# Designing a nanobody against a viral tail protein

The target is a tail protein from a viral metagenome, possibly a single domain of it: MATALNTSTYDLLNSQIQAILKTYAQTALITIYSDADGNNVVTDSHGPIKDRQAMSVSYTKSYLGADGTPTSPYLEIFFLDGSTFTEIFKTVDNEHEFWYTLSTGTIKTLSF

The starting nanobody, numbered sequentially rather than by an antibody scheme: EVQLVESGGGLVQAGGSLRLSCVASGITVEDSGLAWYRQPPGNERDWVATIFRDLTAYADSVKGRFTVSRDNAKNTLYLQMNSLEPEDTATYYCWDYFNRIWGQGTLVTVSS

A model of the two together, with the target as the first chain:
């Protein structure tokens, strides 16, 4: 079951990622879906976001711009390979168009 | 309190070299996931390099020219930049994935 990726879940997700990464020889693996049932994995310029090694999640809240128009809030997932995934919300918090699964992988030896 | 302070930026001729430093406090660089990013004038912030445990990764545009490293005794992250090109002109930031903290940035200007 995939979990909604939004303003009510991001902080717990970041805490879970950090807990995994602070455990010896573990890595946090995230898959991003465009549907709640987990049928459609999101693709970016680095390929499918499937079991990608995540480092952190940040959220930037809306604020009033110079013309009084609220900026869009957004969250960012930072991956080990330098890629990021960004979910931009309209002016309403708790919207979501994406879902995620989180699992634990093992870092024993980097193959390259 | 976690704090990252970059230094070592400046004006350098194309083909030259420069080493940036990011001194950390409130964290141990050996145990942290750290990265360098850069923001060219008028552009978005771009990933440059990541170091986490014994893993390093580089953006394609800097591979072979830039090296990320750390000195655990000085609690400092480094970016050695060789064969600098004018397109490397940017403000360079260090980033702590775990605490989600940016440094203040250090400006690098590469003249032709």
């Amino acid at each position: 079951m995939a979990t909604a990726l939004n303003t009510s879940t991001y902080d717990l997700l970041n805490s879970q990622i950090q807990a995994i990464l602070k455990t010896y020889a573990q890595t946090a693996l995230i898959t991003i879906y465009s549907d709640a049932d987990g049928n459609n994995v999101v693709t970016d310029s680095h390929g499918p976001i499937k079991d990608r090694q995540a480092m952190s999640v940040s959220y930037t809240k809306s604020y009033l711009g110079a013309d009084g128009t609220p900026t869009s809030p957004y969250l960012e997932i930072f991956f080990l390979d330098g890629s990021t995934f960004t979910e931009i919300f309209k002016t309403v918090d708790n919207e979501h168009e994406f879902w995620y699964t989180l699992s634990t992988g093992t870092i024993k030896t980097l193959s390259f | 309190e976690v704090q990252l302070v970059e230094s070592g930026g400046g004006l350098v001729q194309a083909g030259g070299s420069l080493r940036l430093s990011c001194v950390a406090s409130g964290i141990t660089v050996e145990d942290s996931g750290l990265a360098w990013y850069r923001q060219p004038p008028g552009n978005e912030r771009d990933w440059v390099a990541t170091i986490f445990r014994d893993l390093t990764a580089y953006a394609d545009s800097v591979k072979g020219r830039f090296t990320v490293s750390r000195d655990n005794a000085k609690n400092t992250l480094y970016l050695q930049m060789n064969s600098l090109e004018p397109e490397d002109t940017a403000t360079y930031y260090c980033w702590d994935y775990f605490n989600r903290i940016w440094g203040q940035g250090t400006l690098v200007t590469v003249s032709s």

All structures and effects described here are a structural model's predictions, plausible but unverified by measurement.

Step 1. In silico, Phe52Tyr should lower affinity for the target. Binder Phe52, in CDR2, packs against target Leu21 and Met55. With tyrosine, the model cannot place the binder reliably. The added hydroxyl may be costly to bury between these nonpolar side chains in this design.

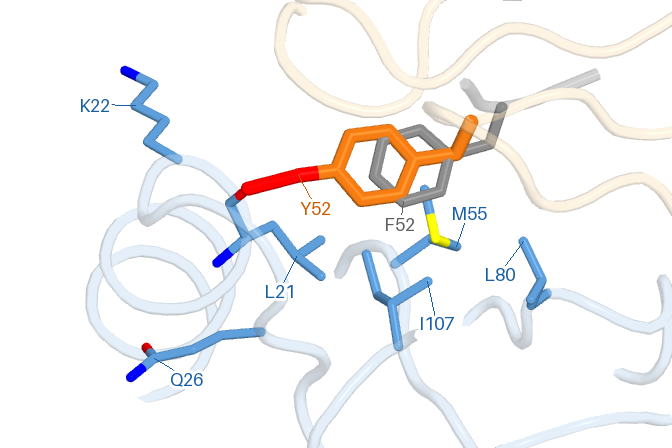
Phe52Tyr near target Leu21 and Met55, with the old side chain gray, the new one orange and target residues blue. In every panel, a dashed line is a polar contact in that particular model; the discussion ignores those that don't recur across predictions.

Step 2. Applied to the running best, still the starting design, Arg53Asn is predicted to disfavor binding. Arg53, in CDR2, hydrogen-bonds to the backbone of Leu21 in a target helix. The variant has no dependable binding mode, perhaps because asparagine is too short to reach that backbone.

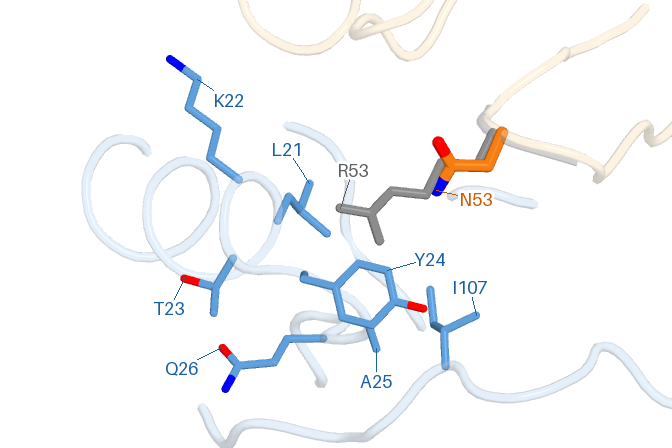
Arg53Asn, overlaid on the earlier pose, near target Leu21, Lys22 and Gln26.

Step 3. The Tyr97Phe mutant is expected to preserve target binding. Either ring at this CDR3 position lies against target Met55 and Phe78, while the backbone hydrogen-bonds to target Ser56, so the hydroxyl appears dispensable. Binder Arg53 gains a hydrogen bond to the target's Gln26 backbone, but with no overall benefit the substitution is not kept.

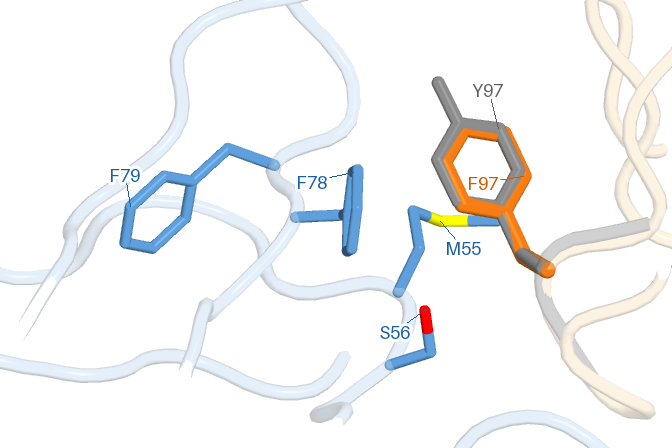
Tyr97Phe beside target Met55, Ser56 and Phe78.

Step 4. The complex formed by the target and the binder bearing Phe52His is likely looser than with the running best. Histidine offers a smaller, more polar ring, and its placement is uncertain. It probably covers target Leu21 and Met55 less well than phenylalanine does.

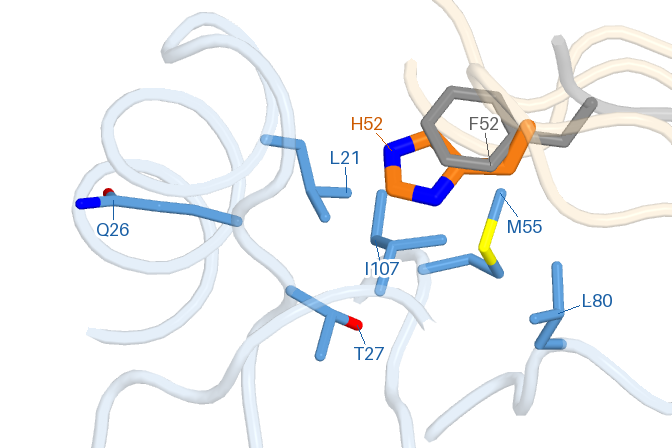
Phe52His near target Leu21, Gln26 and Met55.

Step 5. Variant Tyr97Glu is predicted to be affinity-lowering. It replaces the ring resting on target Met55 and Phe78 with a carboxylate, and no convincing complex emerges. A charge gives up favorable contacts with water when buried, and this nonpolar patch probably offers little in return.

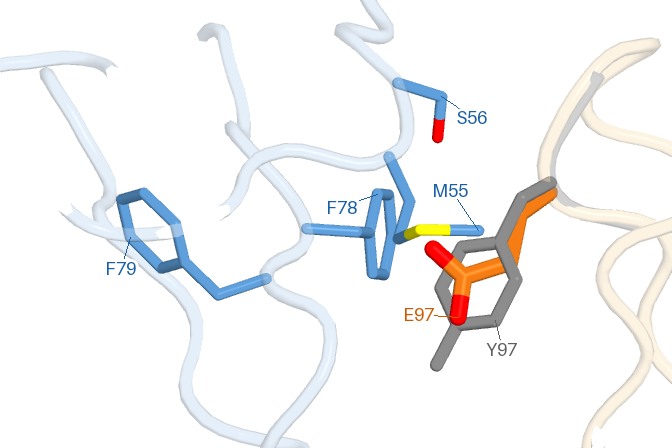
Tyr97Glu, overlaid on the earlier pose, near target Met55 and Phe78.

Step 6. In silico, Arg53Leu should weaken binding. Leucine's side chain cannot make arginine's hydrogen bond to the target's Leu21 backbone, and the binder's position becomes unclear. Together with asparagine, this suggests that the site favors a long hydrogen-bond donor.

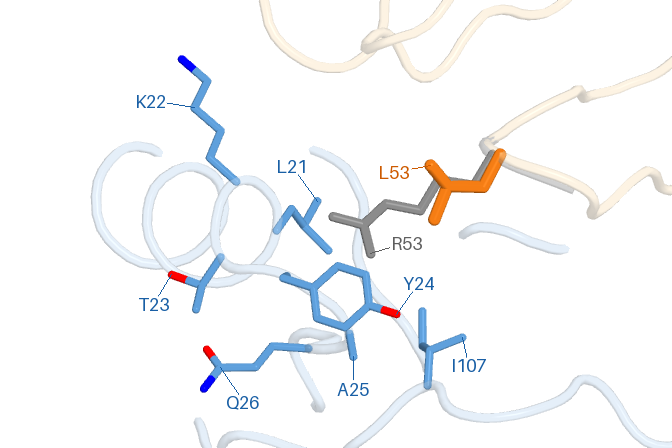
Arg53Leu, overlaid on the earlier pose, near target Leu21, Lys22 and Gln26.

Step 7. Applied together to the running best, Phe52Tyr, Ala57Ser and Tyr97Phe are predicted to favor binding, and all three are carried forward. Tyr52 keeps the packing on target Leu21 and Met55 and adds a hydrogen bond to target Gln18. In CDR2, Ser57 rests against target Leu80, which alanine only grazed, and binder Thr50 and Leu55 also gain packing there. Phe97 stays on target Met55 and Phe78 and reaches Gly82, but loses the backbone bond to Ser56. Binder Trp95 leaves target Phe78, and binder Arg100 leaves target Asn14.

These scattered changes suggest that the binder settles differently, perhaps giving the Tyr52 hydroxyl a partner it lacked in step 1. No single substitution earns the credit: alone, Phe52Tyr was unfavorable and Tyr97Phe neutral, and Ala57Ser is untested.

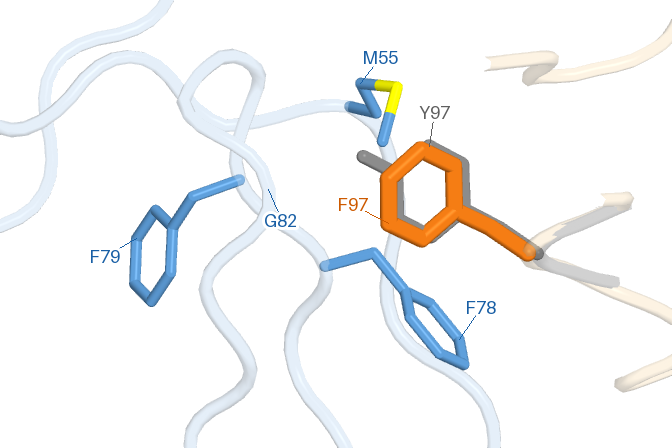
Tyr97Phe, with the old binder overlaid on the new pose, beside target Met55, Phe78 and Gly82.

Step 8. The mutant combining Thr50Asn, Tyr52Arg and Phe98Tyr shows greatly diminished binding in the model. In the running best, Thr50 of CDR2 packs on target Met55 and Leu80 and hydrogen-bonds to the Leu80 backbone. Tyr52 links target Gln18, Leu21 and Met55, while Phe98 of CDR3 lies on target Ser56 and Phe78. The variant finds no reliable placement. Each substitution adds polarity at a packing site, but their effects cannot be separated.

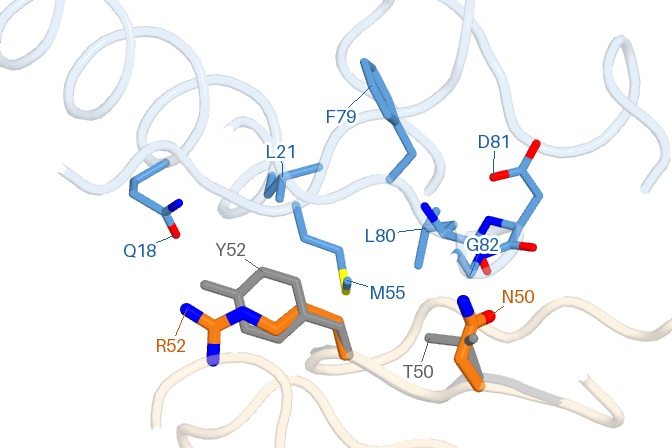
Tyr52Arg and Thr50Asn, overlaid on the earlier pose, near target Gln18, Leu21, Met55 and Leu80.

Step 9. The complex with the binder bearing Phe97Trp is likely looser than with the running best. Phe97 fits against target Met55, Phe78 and Gly82, whereas the tryptophan variant has no well-defined fit. Its double ring may be too large for the space.

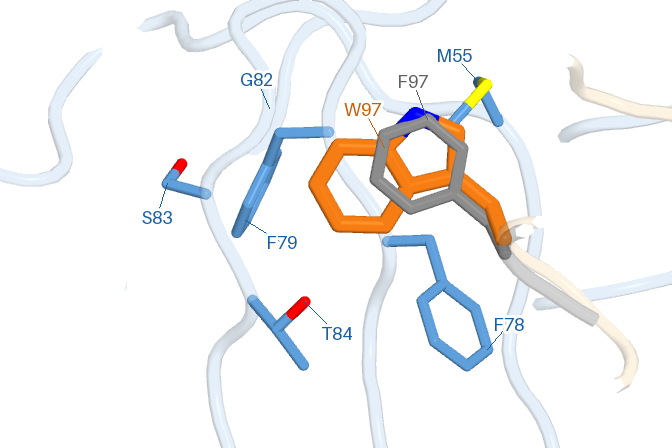
Phe97Trp, overlaid on the earlier pose, near target Met55, Phe78 and Gly82.

Step 10. Variant Thr50Met is computed to be affinity-lowering, and its binding mode is unresolved. Methionine could supply nonpolar contact with target Met55 and Leu80, but it is longer than threonine and has no hydroxyl for the Leu80 backbone. Either difference could matter.

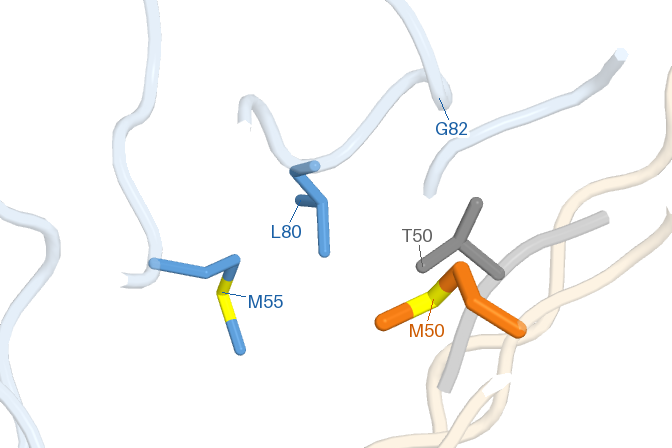
Thr50Met near target Met55, Leu80 and Gly82.

Step 11. In silico, Phe97Gly should sharply lower affinity. Glycine removes the side chain covering target Met55, Phe78 and Gly82, and the model no longer settles on a complex. An empty space and a more flexible CDR3 are both plausible causes.

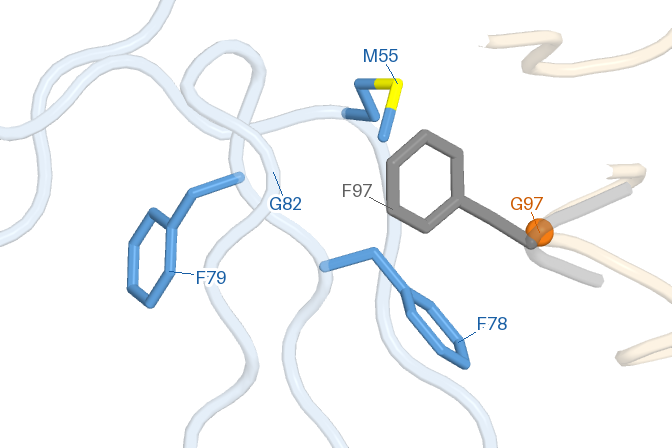
Phe97Gly, overlaid on the earlier pose, near target Met55, Phe78 and Gly82.

Step 12. Applied to the running best, Phe97Asn is predicted to disfavor binding strongly. A small polar amide is probably a poor replacement for the ring on target Met55 and Phe78, and the placement is again uncertain. Across the substitutions at position 97, a single six-membered aromatic ring fares best.

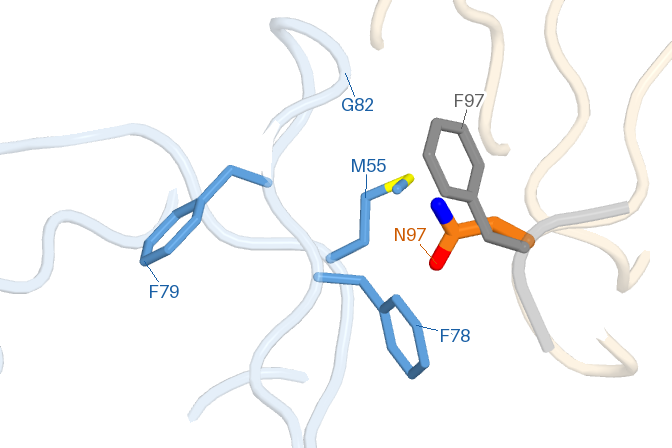
Phe97Asn, overlaid on the earlier pose, near target Met55, Phe78 and Gly82.

Step 13. The Gly33Arg mutant is expected to have greatly diminished target binding. Gly33, in CDR1, only brushes target Met55, and arginine yields no trustworthy structure of the complex. Light contact need not mean spare room: a long, charged side chain may crowd the neighboring packing.

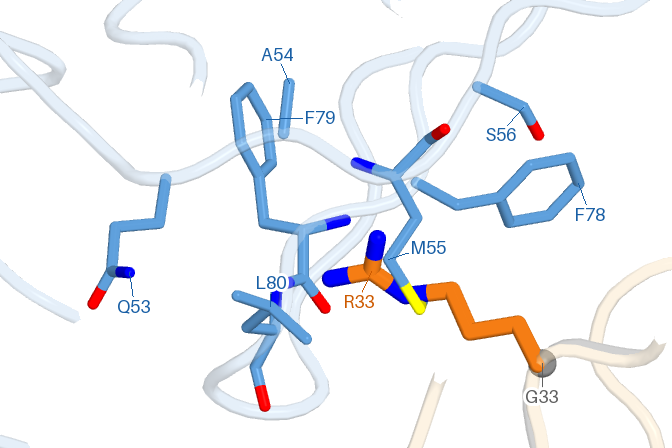
Gly33Arg, overlaid on the earlier pose, near target Met55, Phe78 and Leu80.

Step 14. The complex with the binder bearing Arg100Lys is likely much tighter than with the running best, which this variant now replaces. Arg100, in CDR3, began beside target Asp11 but by this stage forms a salt bridge with Glu76 on a target strand. Lysine keeps that bridge and adds a hydrogen bond to target Tyr74, while binder Phe98 gains packing on target Met55. Lysine's compact charged tip may fit here more easily than arginine's broad one.

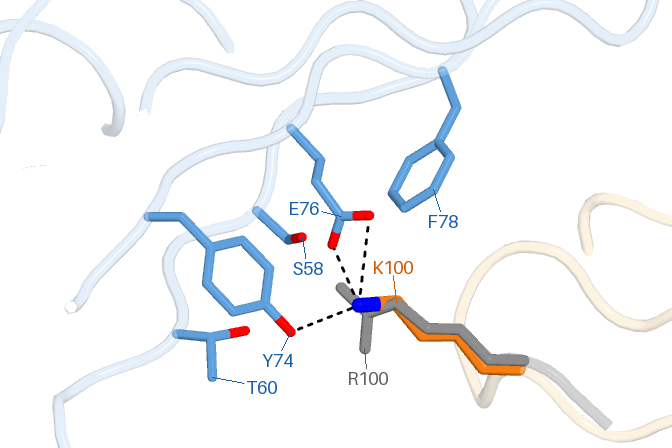
Arg100Lys beside target Tyr74, Glu76 and Phe78.

Step 15. Variant Phe98Leu is predicted to be affinity-enhancing and becomes the running best. Phe98 packs on target Met55 and Ser56, whereas leucine only skims target Ser58 and Phe78. Binder Lys100 also loses its bond to target Tyr74, so that bond appears nonessential. The contacts do not explain this gain.

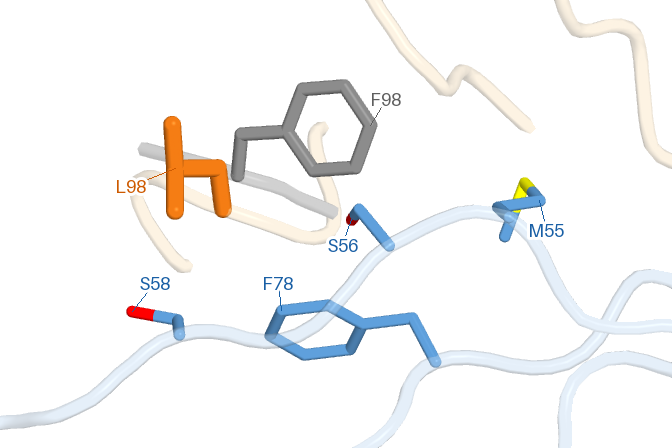
Phe98Leu near target Met55, Ser56, Ser58 and Phe78.

Step 16. In silico, Thr50His should greatly reduce affinity. A bulky ring replaces the threonine that nestles against target Met55 and Leu80 and bonds to the Leu80 backbone, and the binder cannot be placed with confidence. As with methionine, the inference is that this site has little room for a larger side chain.

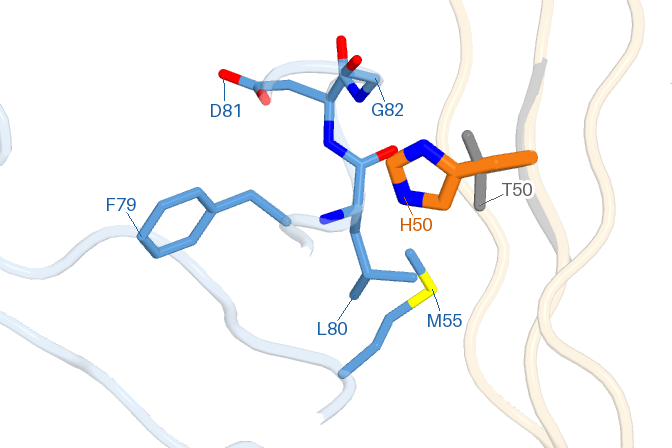
Thr50His, overlaid on the earlier pose, near target Met55, Leu80 and Gly82.

The best design overall comes from step 15 and carries Phe52Tyr, Ala57Ser, Tyr97Phe, Phe98Leu and Arg100Lys. It has a confidently modelled interface and is predicted to bind far better than the starting nanobody.

Its sequence is: EVQLVESGGGLVQAGGSLRLSCVASGITVEDSGLAWYRQPPGNERDWVATIYRDLTSYADSVKGRFTVSRDNAKNTLYLQMNSLEPEDTATYYCWDFLNKIWGQGTLVTVSS

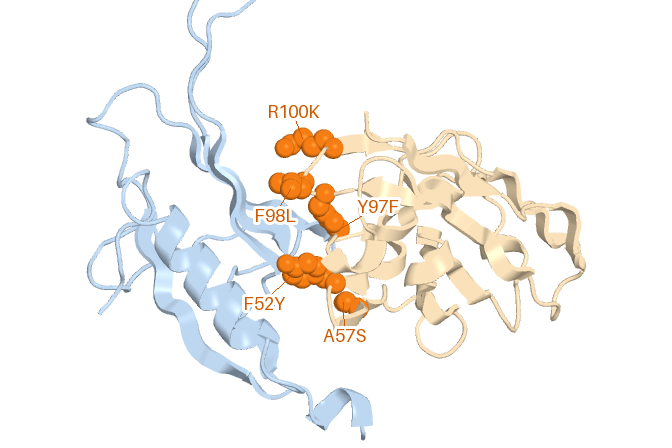
The final complex, with the target pale blue, the binder pale orange and side chains that differ from the start as orange spheres.

For this target, the predictions favor a binder that covers the nonpolar surface around Met55, Phe78 and Leu80 and adds polar contacts at its edges. Binder position 97 suits phenylalanine, against target Met55, Phe78 and Gly82. Position 50 suits a small threonine that both packs and bonds to the Leu80 backbone, with binder Leu55 and Ser57 also resting on Leu80. At the target helix, binder Tyr52 and Arg53 each pack on Leu21 and hydrogen-bond to Gln18, although tyrosine is favored only alongside the other substitutions of step 7.

Position 100 favors lysine opposite target Glu76, and position 98 favors leucine over phenylalanine. In the framework, binder Tyr37 bonds to the target's Gly82 backbone and Trp47 packs on target Asp81 and Gly82, though neither was varied. The predictions argue against bulk at binder position 50, arginine at 33, histidine at 52, shorter replacements for Arg53, and tiny, oversized or strongly polar nonaromatic residues at 97.